Researcher: The target is a short subunit dehydrogenase from bacteria, and what we have may be only one domain of it. Target sequence: MAKTIFITGATSGFGKLWTEALLQRGYNVVATSRKANAFTALSEKYGDQLLPLQLDITDREAVFAAVNKASEHFGQLDVVINNAGYGVFGAVEEIG
The binder is a nanobody, numbered here sequentially along its chain. Starting design: QVQLVESGGGSVQAGGSLRLSCAASGKISSDAILGWFRQAPGKEREGVAALVVLTGTTYYADSVKGRFTVSLDNAKNTVYLQMNSLKPEDTALYYCAALDLGPRRDGVNYPVDYWGQGTQVTVSA

Backbone model:
């Protein structure tokens, strides 16, 4: 079963580069951005492999809801990449 | 485990050039993306340049396009950042980073990032 990667700030810095690289490797990707419609082109190309979410990471309740939605959508959530917190490629956390 | 060590930082006057090096202690995976990032005082860390190892494709921040060049020497396991036409605004702590997309030889099948400790670049007016 393909692993599911949750990445925050996927349009910040090189976030789209990271997002597409993960999709090309066969991961399921939940990509978040404060910007609506930030992932239209990637969604057209990768279809059901990508779940785009609009998210303000400073809103704790919204973050919990987004993580929950991601897990329900793909049936698992394996890795969190916190790109938004650093404005660049950020911390990678395994979720056991 | 891959360790990344930056070198080549220093002080230079505006208009000058520096070449940063990032030596990797382990083999750089063909599935990796290599990057240079920088952080100026009081600012968030930002991506400067990236290179996809498999394809050789390069990406640059708009603020450095045409001035900076990222490259990889596979034989030396070293990534470089050539910085030309330097400006005071380029003053920052520069980091080398690698995103290993996986799978890894140790059985880990998920992406992992590695970061260097950084090298200082200071550009005087």
């Amino acid at each position: 079963m393909a692993k599911t990667i949750f990445i925050t700030g996927a349009t910040s810095g090189f976030g789209k580069l990271w997002t597409e690289a993960l999709l090309q490797r066969g991961y399921n990707v939940v990509a978040t951005s404060r910007k609506a419609n930030a992932f239209t082109a990637l969604s057209e190309k990768y279809g059901d492999q990508l779940l785009p979410l609009q998210l303000d990471i400073t809103d704790r309740e919204a973050v919990f809801a987004a993580v929950n939605k991601a897990s329900e959508h793909f049936g698992q959530l394996d890795v969190v990449i916190n790109n938004a917190g650093y404005g660049v490629f950020g911390a990678v956390e395994e979720i056991g | 485990q891959v360790q990344l060590v930056e070198s080549g930082g220093g002080s230079v006057q505006a208009g000058g050039s520096l070449r940063l090096s990032c030596a990797a202690s382990g083999k750089i995976s063909s599935d990796a993306i290599l990057g240079w990032f920088r952080q100026a005082p009081g600012k968030e860390r930002e991506g400067v340049a990236a290179l996809v190892v498999l394809t050789g494709t390069t990406y640059y921040a708009d603020s450095v396009k045409g001035r900076f060049t990222v490259s990889l020497d596979n034989a030396k396991n070293t990534v470089y950042l050539q910085m030309n036409s330097l400006k005071p605004e380029d003053t920052a702590l520069y980091y080398c980073a690698a995103l290993d997309l996986g799978p890894r030889r140790d059985g880990v099948n998920y992406p992992v990032d590695y970061w260097g400790q950084g090298t200082q670049v200071t550009v005087s007016a």
Where on the target does it sit?

Modeller: On a patch near the start of the chain. One helix supplies the target's W18, A21, L22 and R25, and around it lie K3, I5, F14, Y27 and V79. So the surface is largely greasy, with positive charge from K3 and R25. In the starting pose, the binder's I33 (CDR1) and L99 (CDR3) rest on W18, its L101 on A21 and R25, and its P111 on I5, L22 and Y27. Its D31 forms a salt bridge with R25, and its Y110 lies against K3 and V79. All of this is computed: the structures are predicted, and each binding verdict comes from scoring those predicted interfaces, not from an experiment.

Researcher: The first variant pairs Y59→W in CDR2 with P111→M in CDR3. Is the pair a gain-of-affinity substitution?

Modeller: No, predicted affinity falls, so the starting design remains the best so far. Y59 touches F14 and L17 on the target, and P111 fills a spot between I5, L22 and Y27. The variant has no reliable predicted pose, so its new contacts can't be read. Both replacements are still greasy, which suggests that fit matters here as well as greasiness, but the pair doesn't show which change hurts.

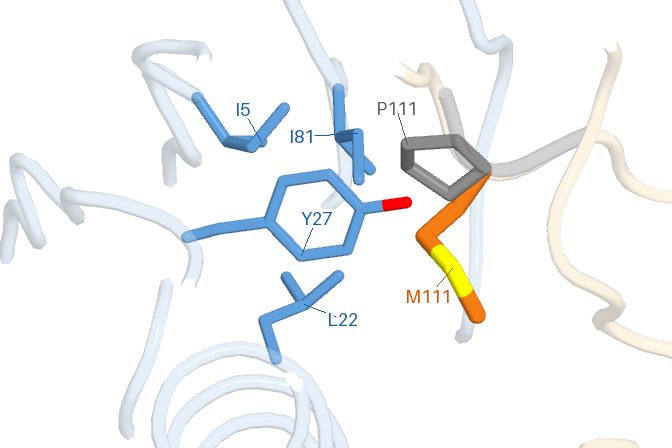
P111→M, with the old side chain gray, the new one orange and the target's I5, L22, Y27 and I81 blue, the variant laid onto the earlier design's pose. In every panel, a dashed line is a polar contact in that particular model; only those that persist from model to model count as bonds in the text.

Researcher: Next is L99→Y alone, in CDR3. Is complex formation with the target favoured or disfavoured?

Modeller: Disfavoured, by prediction, and L99 stays. That leucine sits against the target's W18. Tyrosine could in principle stack on a tryptophan, but it is larger and carries a hydroxyl, and the model finds no dependable pose for it. Probably the space suits leucine better.

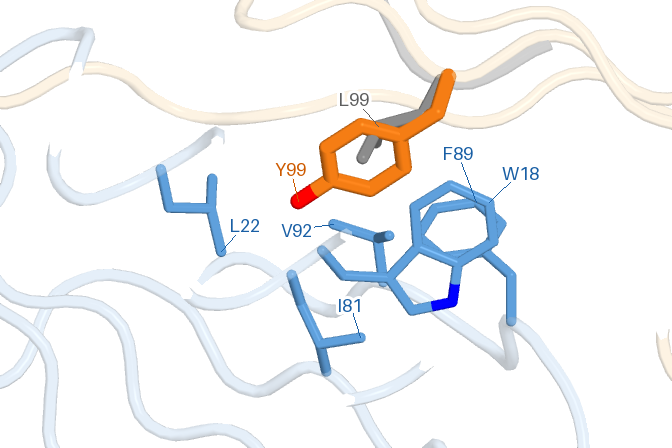
L99→Y near the target's W18, L22 and I81, the variant laid onto the earlier design's pose.

Researcher: I'm thinking about L101→Q for the binder, also in CDR3. Worth it?

Modeller: Probably not; binding is predicted to drop, and the change is not kept. L101 lies against A21 and R25 on the target's helix, while its backbone hydrogen-bonds to Y27. Glutamine is similar in length but polar, so a likely cost is burying a polar group against a greasy surface. The variant's own pose is too uncertain to confirm that.

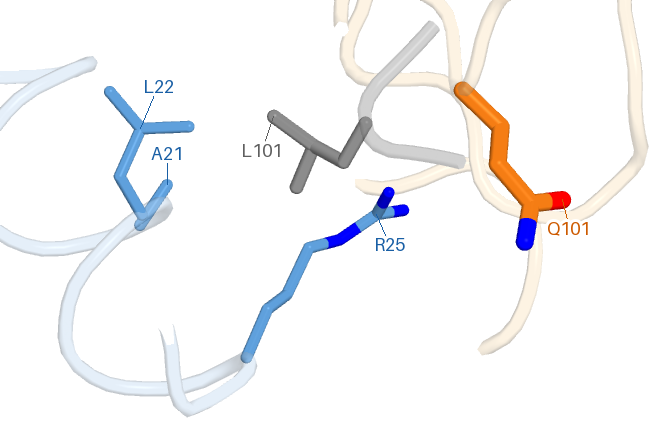
L101→Q beside the target's A21, L22 and R25.

Researcher: If I introduce P103→G and P111→S together, does binding go down?

Modeller: Yes, the prediction is a drop, and the best design so far is unchanged. P103 only grazes the target's R25, whereas P111 has real contacts with I5, L22 and Y27. Serine is small and polar, so it would probably fill that greasy spot poorly; glycine could also loosen the loop. The two effects can't be separated, and no firm pose emerges.

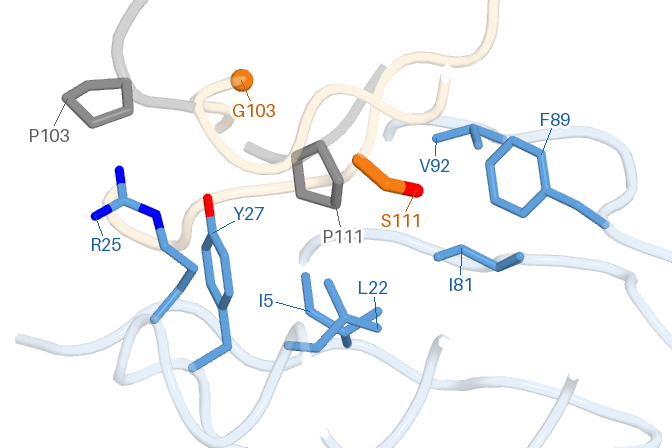
P103→G and P111→S near the target's I5, L22, R25 and Y27, the variant laid onto the earlier design's pose.

Researcher: Do I33→F in CDR1 and P111→N in CDR3 render the binder less effective at binding the target?

Modeller: No; it is predicted to be about equally effective, which isn't enough to replace the best design so far. I33 touches L17 and W18. In a shifted pose, F33 reaches W18, A21, L22 and R25, while N111 loses the steady contacts P111 had. The broad aromatic ring may make up for that loss, though with two changes and a new pose this is only a guess.

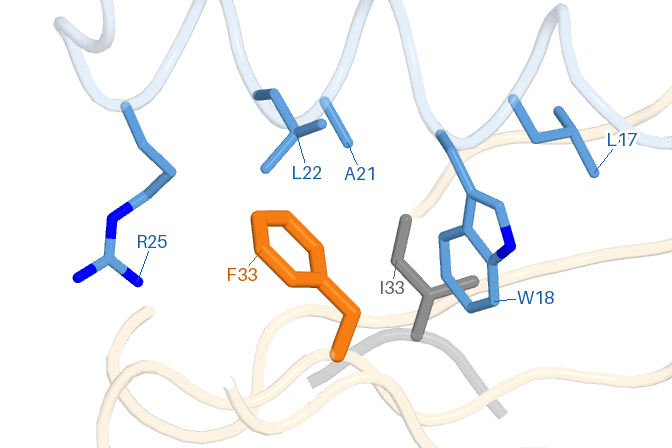
I33→F against the target's L17, W18, A21, L22 and R25.

Researcher: Take Y110→S, near the end of CDR3. For binding to the target, is that variant an upgrade or a downgrade?

Modeller: Neither; the model calls it a sideways move, and Y110 stays. The tyrosine's packing on K3 and V79 disappears, and S110 hydrogen-bonds to K3 and E94 instead. Nearby, the backbones of G107 and N109 gain hydrogen bonds to the target, while the binder's F37 loses its contact with W18. The gains and losses plausibly cancel.

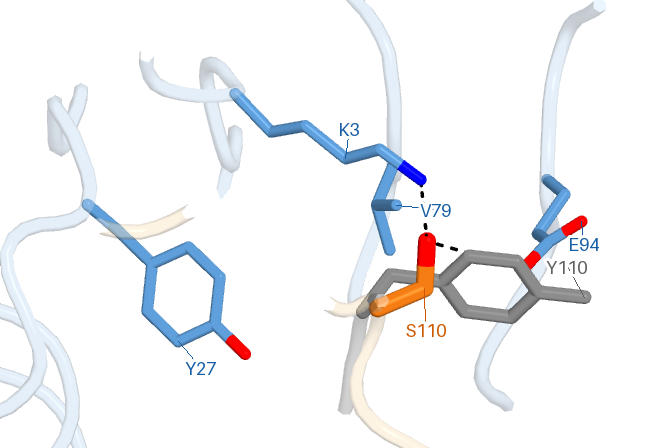
Y110→S with the target's K3, Y27, V79 and E94.

Researcher: Back to CDR1, with I33→G on its own. Is it a gain-of-affinity substitution?

Modeller: No, affinity is predicted to fall, and the isoleucine stays. I33 covers L17 and W18. Glycine has no side chain to cover them with, which probably explains the result, although the variant has no pose firm enough to inspect.

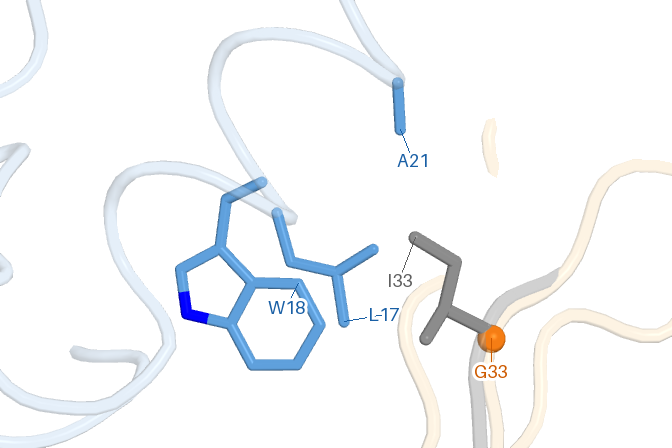
I33→G beside the target's L17, W18 and A21, the variant laid onto the earlier design's pose.

Researcher: And L99→I, a much gentler change than tyrosine. Is complex formation favoured or disfavoured?

Modeller: Disfavoured again in the prediction, so L99 is retained. Isoleucine is just as greasy and the same size as leucine, but it branches closer to the backbone. The shape facing W18 may therefore matter, not just the greasiness. With no trustworthy pose, that remains an inference.

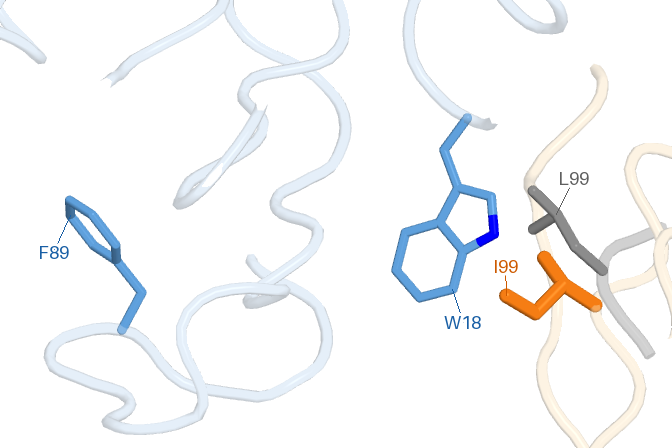
L99→I near the target's W18 and F89.

Researcher: I'm considering I33→L in CDR1 with D113→E in CDR3. Worth it?

Modeller: Probably, yes. A gain in binding is predicted, and this variant becomes the best design so far, carrying both changes. L33 keeps its hold on W18 and adds A21. D113 has only a marginal contact with F89, whereas E113 hydrogen-bonds to W18. The longer acid probably reaches further, but the gain belongs to the pair, as neither change is tested alone.

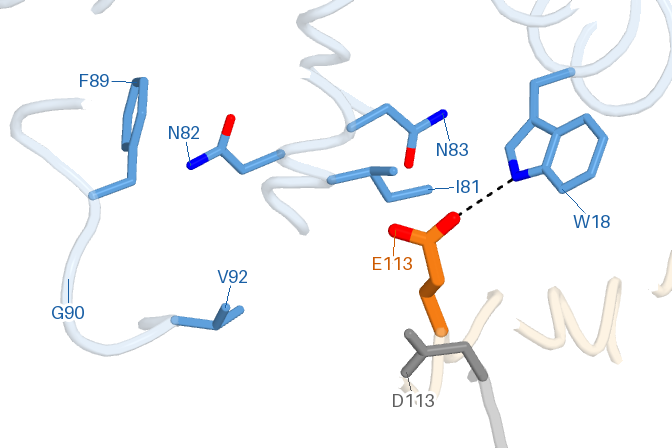
D113→E near the target's W18, N82, N83 and F89.

Researcher: On that new design, if I introduce L99→Q and P111→D, does binding go down?

Modeller: Yes, it is predicted to drop, and neither change is carried forward. L99 now touches L22 as well as W18. Q99 keeps W18 and hydrogen-bonds to N83, while D111 leaves I5, L22 and Y27 for the strand, packing on I81 and hydrogen-bonding to the backbone of N82. The whole pose moves. New polar contacts seem not to repay the lost greasy ones, and the blame can't be divided.

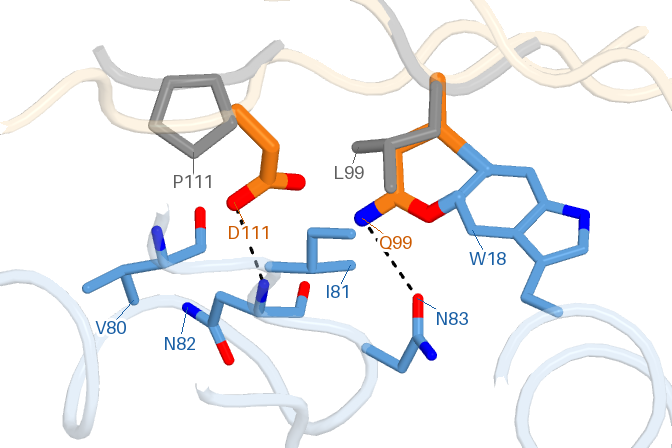
L99→Q and P111→D with the target's W18, V80, I81, N82 and N83, the old binder laid onto the new pose.

Researcher: Does G35→Y, in CDR1, render the binder less effective at binding the target?

Modeller: Yes, far less effective by prediction, so G35 stays. The glycine barely meets W18. Tyrosine puts a large ring where there was no side chain at all, and crowding is the likely problem. The model has no solid pose for it.

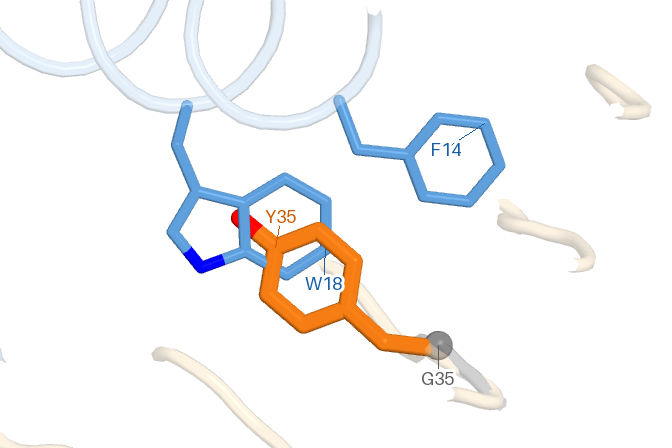
G35→Y near the target's F14 and W18, the variant laid onto the earlier design's pose.

Researcher: Now V108→A in CDR3. Is that variant an upgrade or a downgrade?

Modeller: An upgrade, the model predicts, and A108 joins the best design so far. V108 has no lasting contact, and A108 only brushes M1 and K3. The clearer gains are nearby: G107's backbone hydrogen-bonds with the backbones of K3 and R25, and the binder's E44 touches Y86. A smaller side chain may let the loop settle closer.

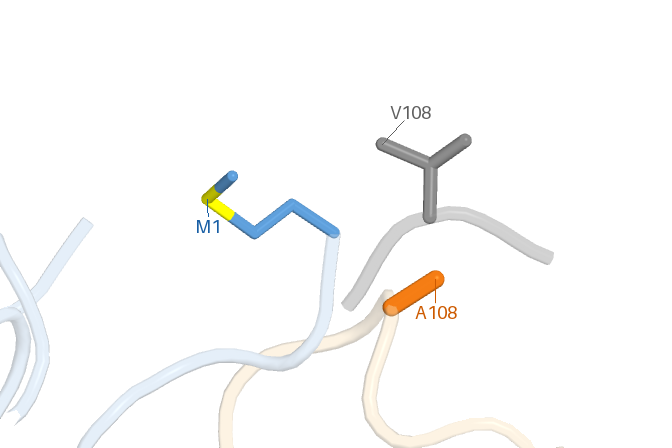
V108→A near the target's M1, the old binder laid onto the new pose.

Researcher: Next, L101→I together with A108→Q. A gain-of-affinity substitution?

Modeller: No, it is predicted to reduce affinity, and L101 and A108 both stay. I101 keeps A21, R25 and the backbone bond to Y27, but loses L22. Q108 has no steady contact, and G107's backbone bonds to K3 and R25 vanish. That is consistent with a bulkier residue at 108 disturbing the loop, though L101→I may contribute.

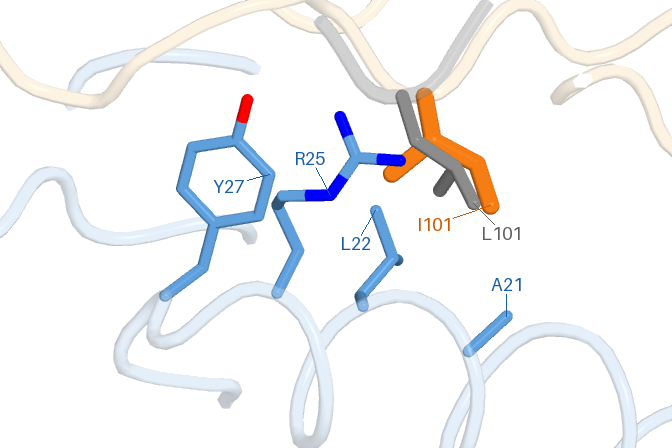
L101→I beside the target's A21, L22, R25 and Y27.

Researcher: L99→F with P103→I, both in CDR3. Is complex formation favoured or disfavoured?

Modeller: Strongly disfavoured in the prediction, and both are dropped. L99 rests on W18 and L22; P103 is at the edge, near R25. Phenylalanine is greasy but bulkier than leucine, so crowding is plausible. Isoleucine at 103 could matter too, and no clear pose settles it.

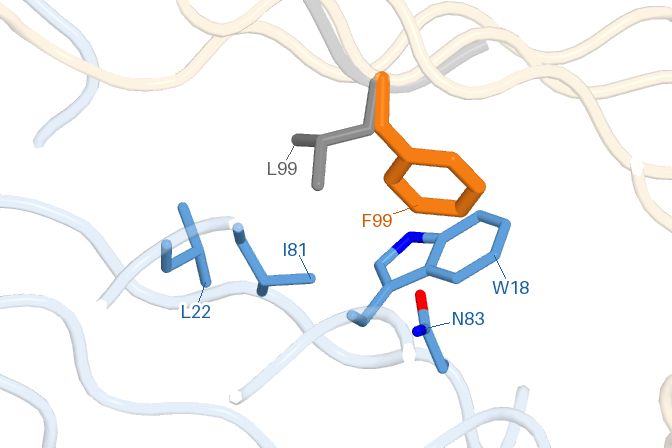
L99→F near the target's W18, L22, I81 and N83, the variant laid onto the earlier design's pose.

Researcher: I'm thinking about R104→D and E113→W. Worth it?

Modeller: Probably not; binding is predicted to fall a long way, and the best design so far stands. E113 hydrogen-bonds to W18, and tryptophan can't replace its acid group. R104 only skirts R25, where an aspartate might even have been expected to help by charge. The pose is unresolved, so the cause stays open.

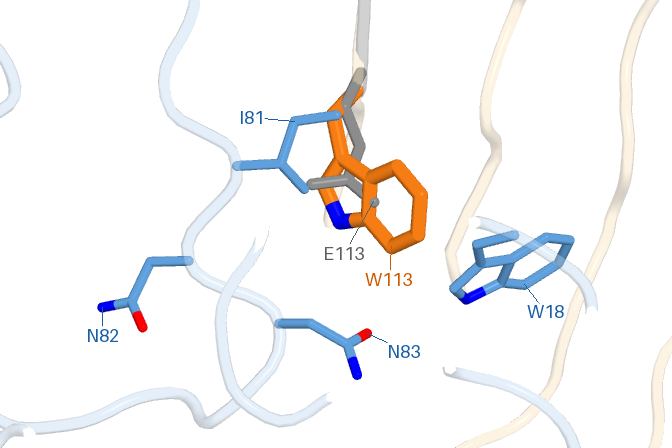
E113→W near the target's W18, I81, N82 and N83.

Researcher: If I introduce T57→S in CDR2, does binding go down?

Modeller: No, it is predicted to go up, and S57 is kept. Neither threonine nor serine makes steady contact with the target. Elsewhere, G47's backbone bonds with that of F14, and A61 touches G13. Losing one methyl may allow a small adjustment, but the contacts don't show how.

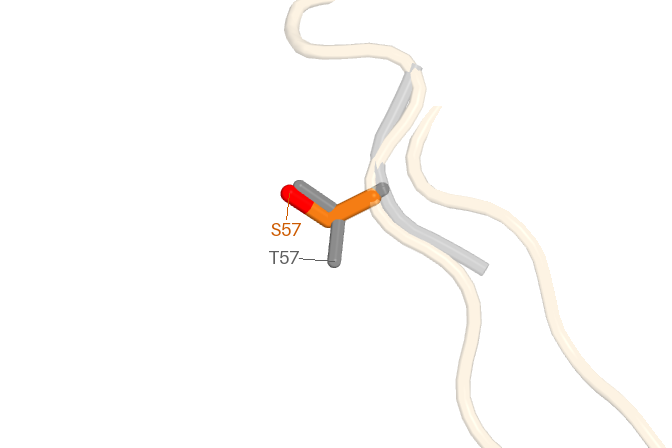
T57→S, with no target residue close enough to be drawn.

Researcher: So where does that leave the design?

Modeller: With I33→L, D113→E, V108→A and T57→S, the best overall, predicted to bind far better than the start, in a confident modelled pose. Final design: QVQLVESGGGSVQAGGSLRLSCAASGKISSDALLGWFRQAPGKEREGVAALVVLTGSTYYADSVKGRFTVSLDNAKNTVYLQMNSLKPEDTALYYCAALDLGPRRDGANYPVEYWGQGTQVTVSA

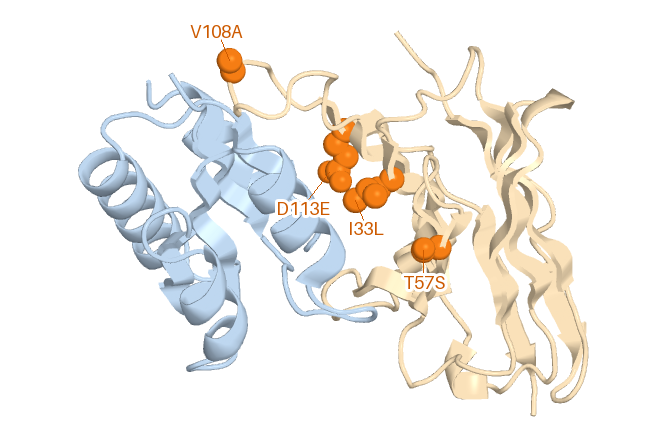
The whole final complex, target pale blue and binder pale orange, with the changed side chains as orange spheres.

Researcher: What does this target want from a binder?

Modeller: The predictions favor a greasy core over the helix. Keep leucine at 99, against W18 and L22: tyrosine and isoleucine each fail there alone, and the pairs containing glutamine or phenylalanine fail too. Keep leucine at 101, since glutamine alone does worse. Position 33 needs a real side chain; leucine appears in the winning pair, phenylalanine in a neutral one, and glycine loses.

Proline at 111 suits I5, L22 and Y27. Its replacements never come out ahead, but each was tested with a second change, so that lesson is softer. Y110 is more forgiving, since serine there is neutral.

Around the core, an acid at 31 suits R25's positive charge, though no variant tests it. Glutamate at 113 looks useful beside W18, again judged only in pairs. Keep 35 as glycine, and 108 small so that G107's backbone can reach K3 and R25. Above all, avoid bulk where the fit is tight, and don't trade greasy contacts for polar ones over the helix.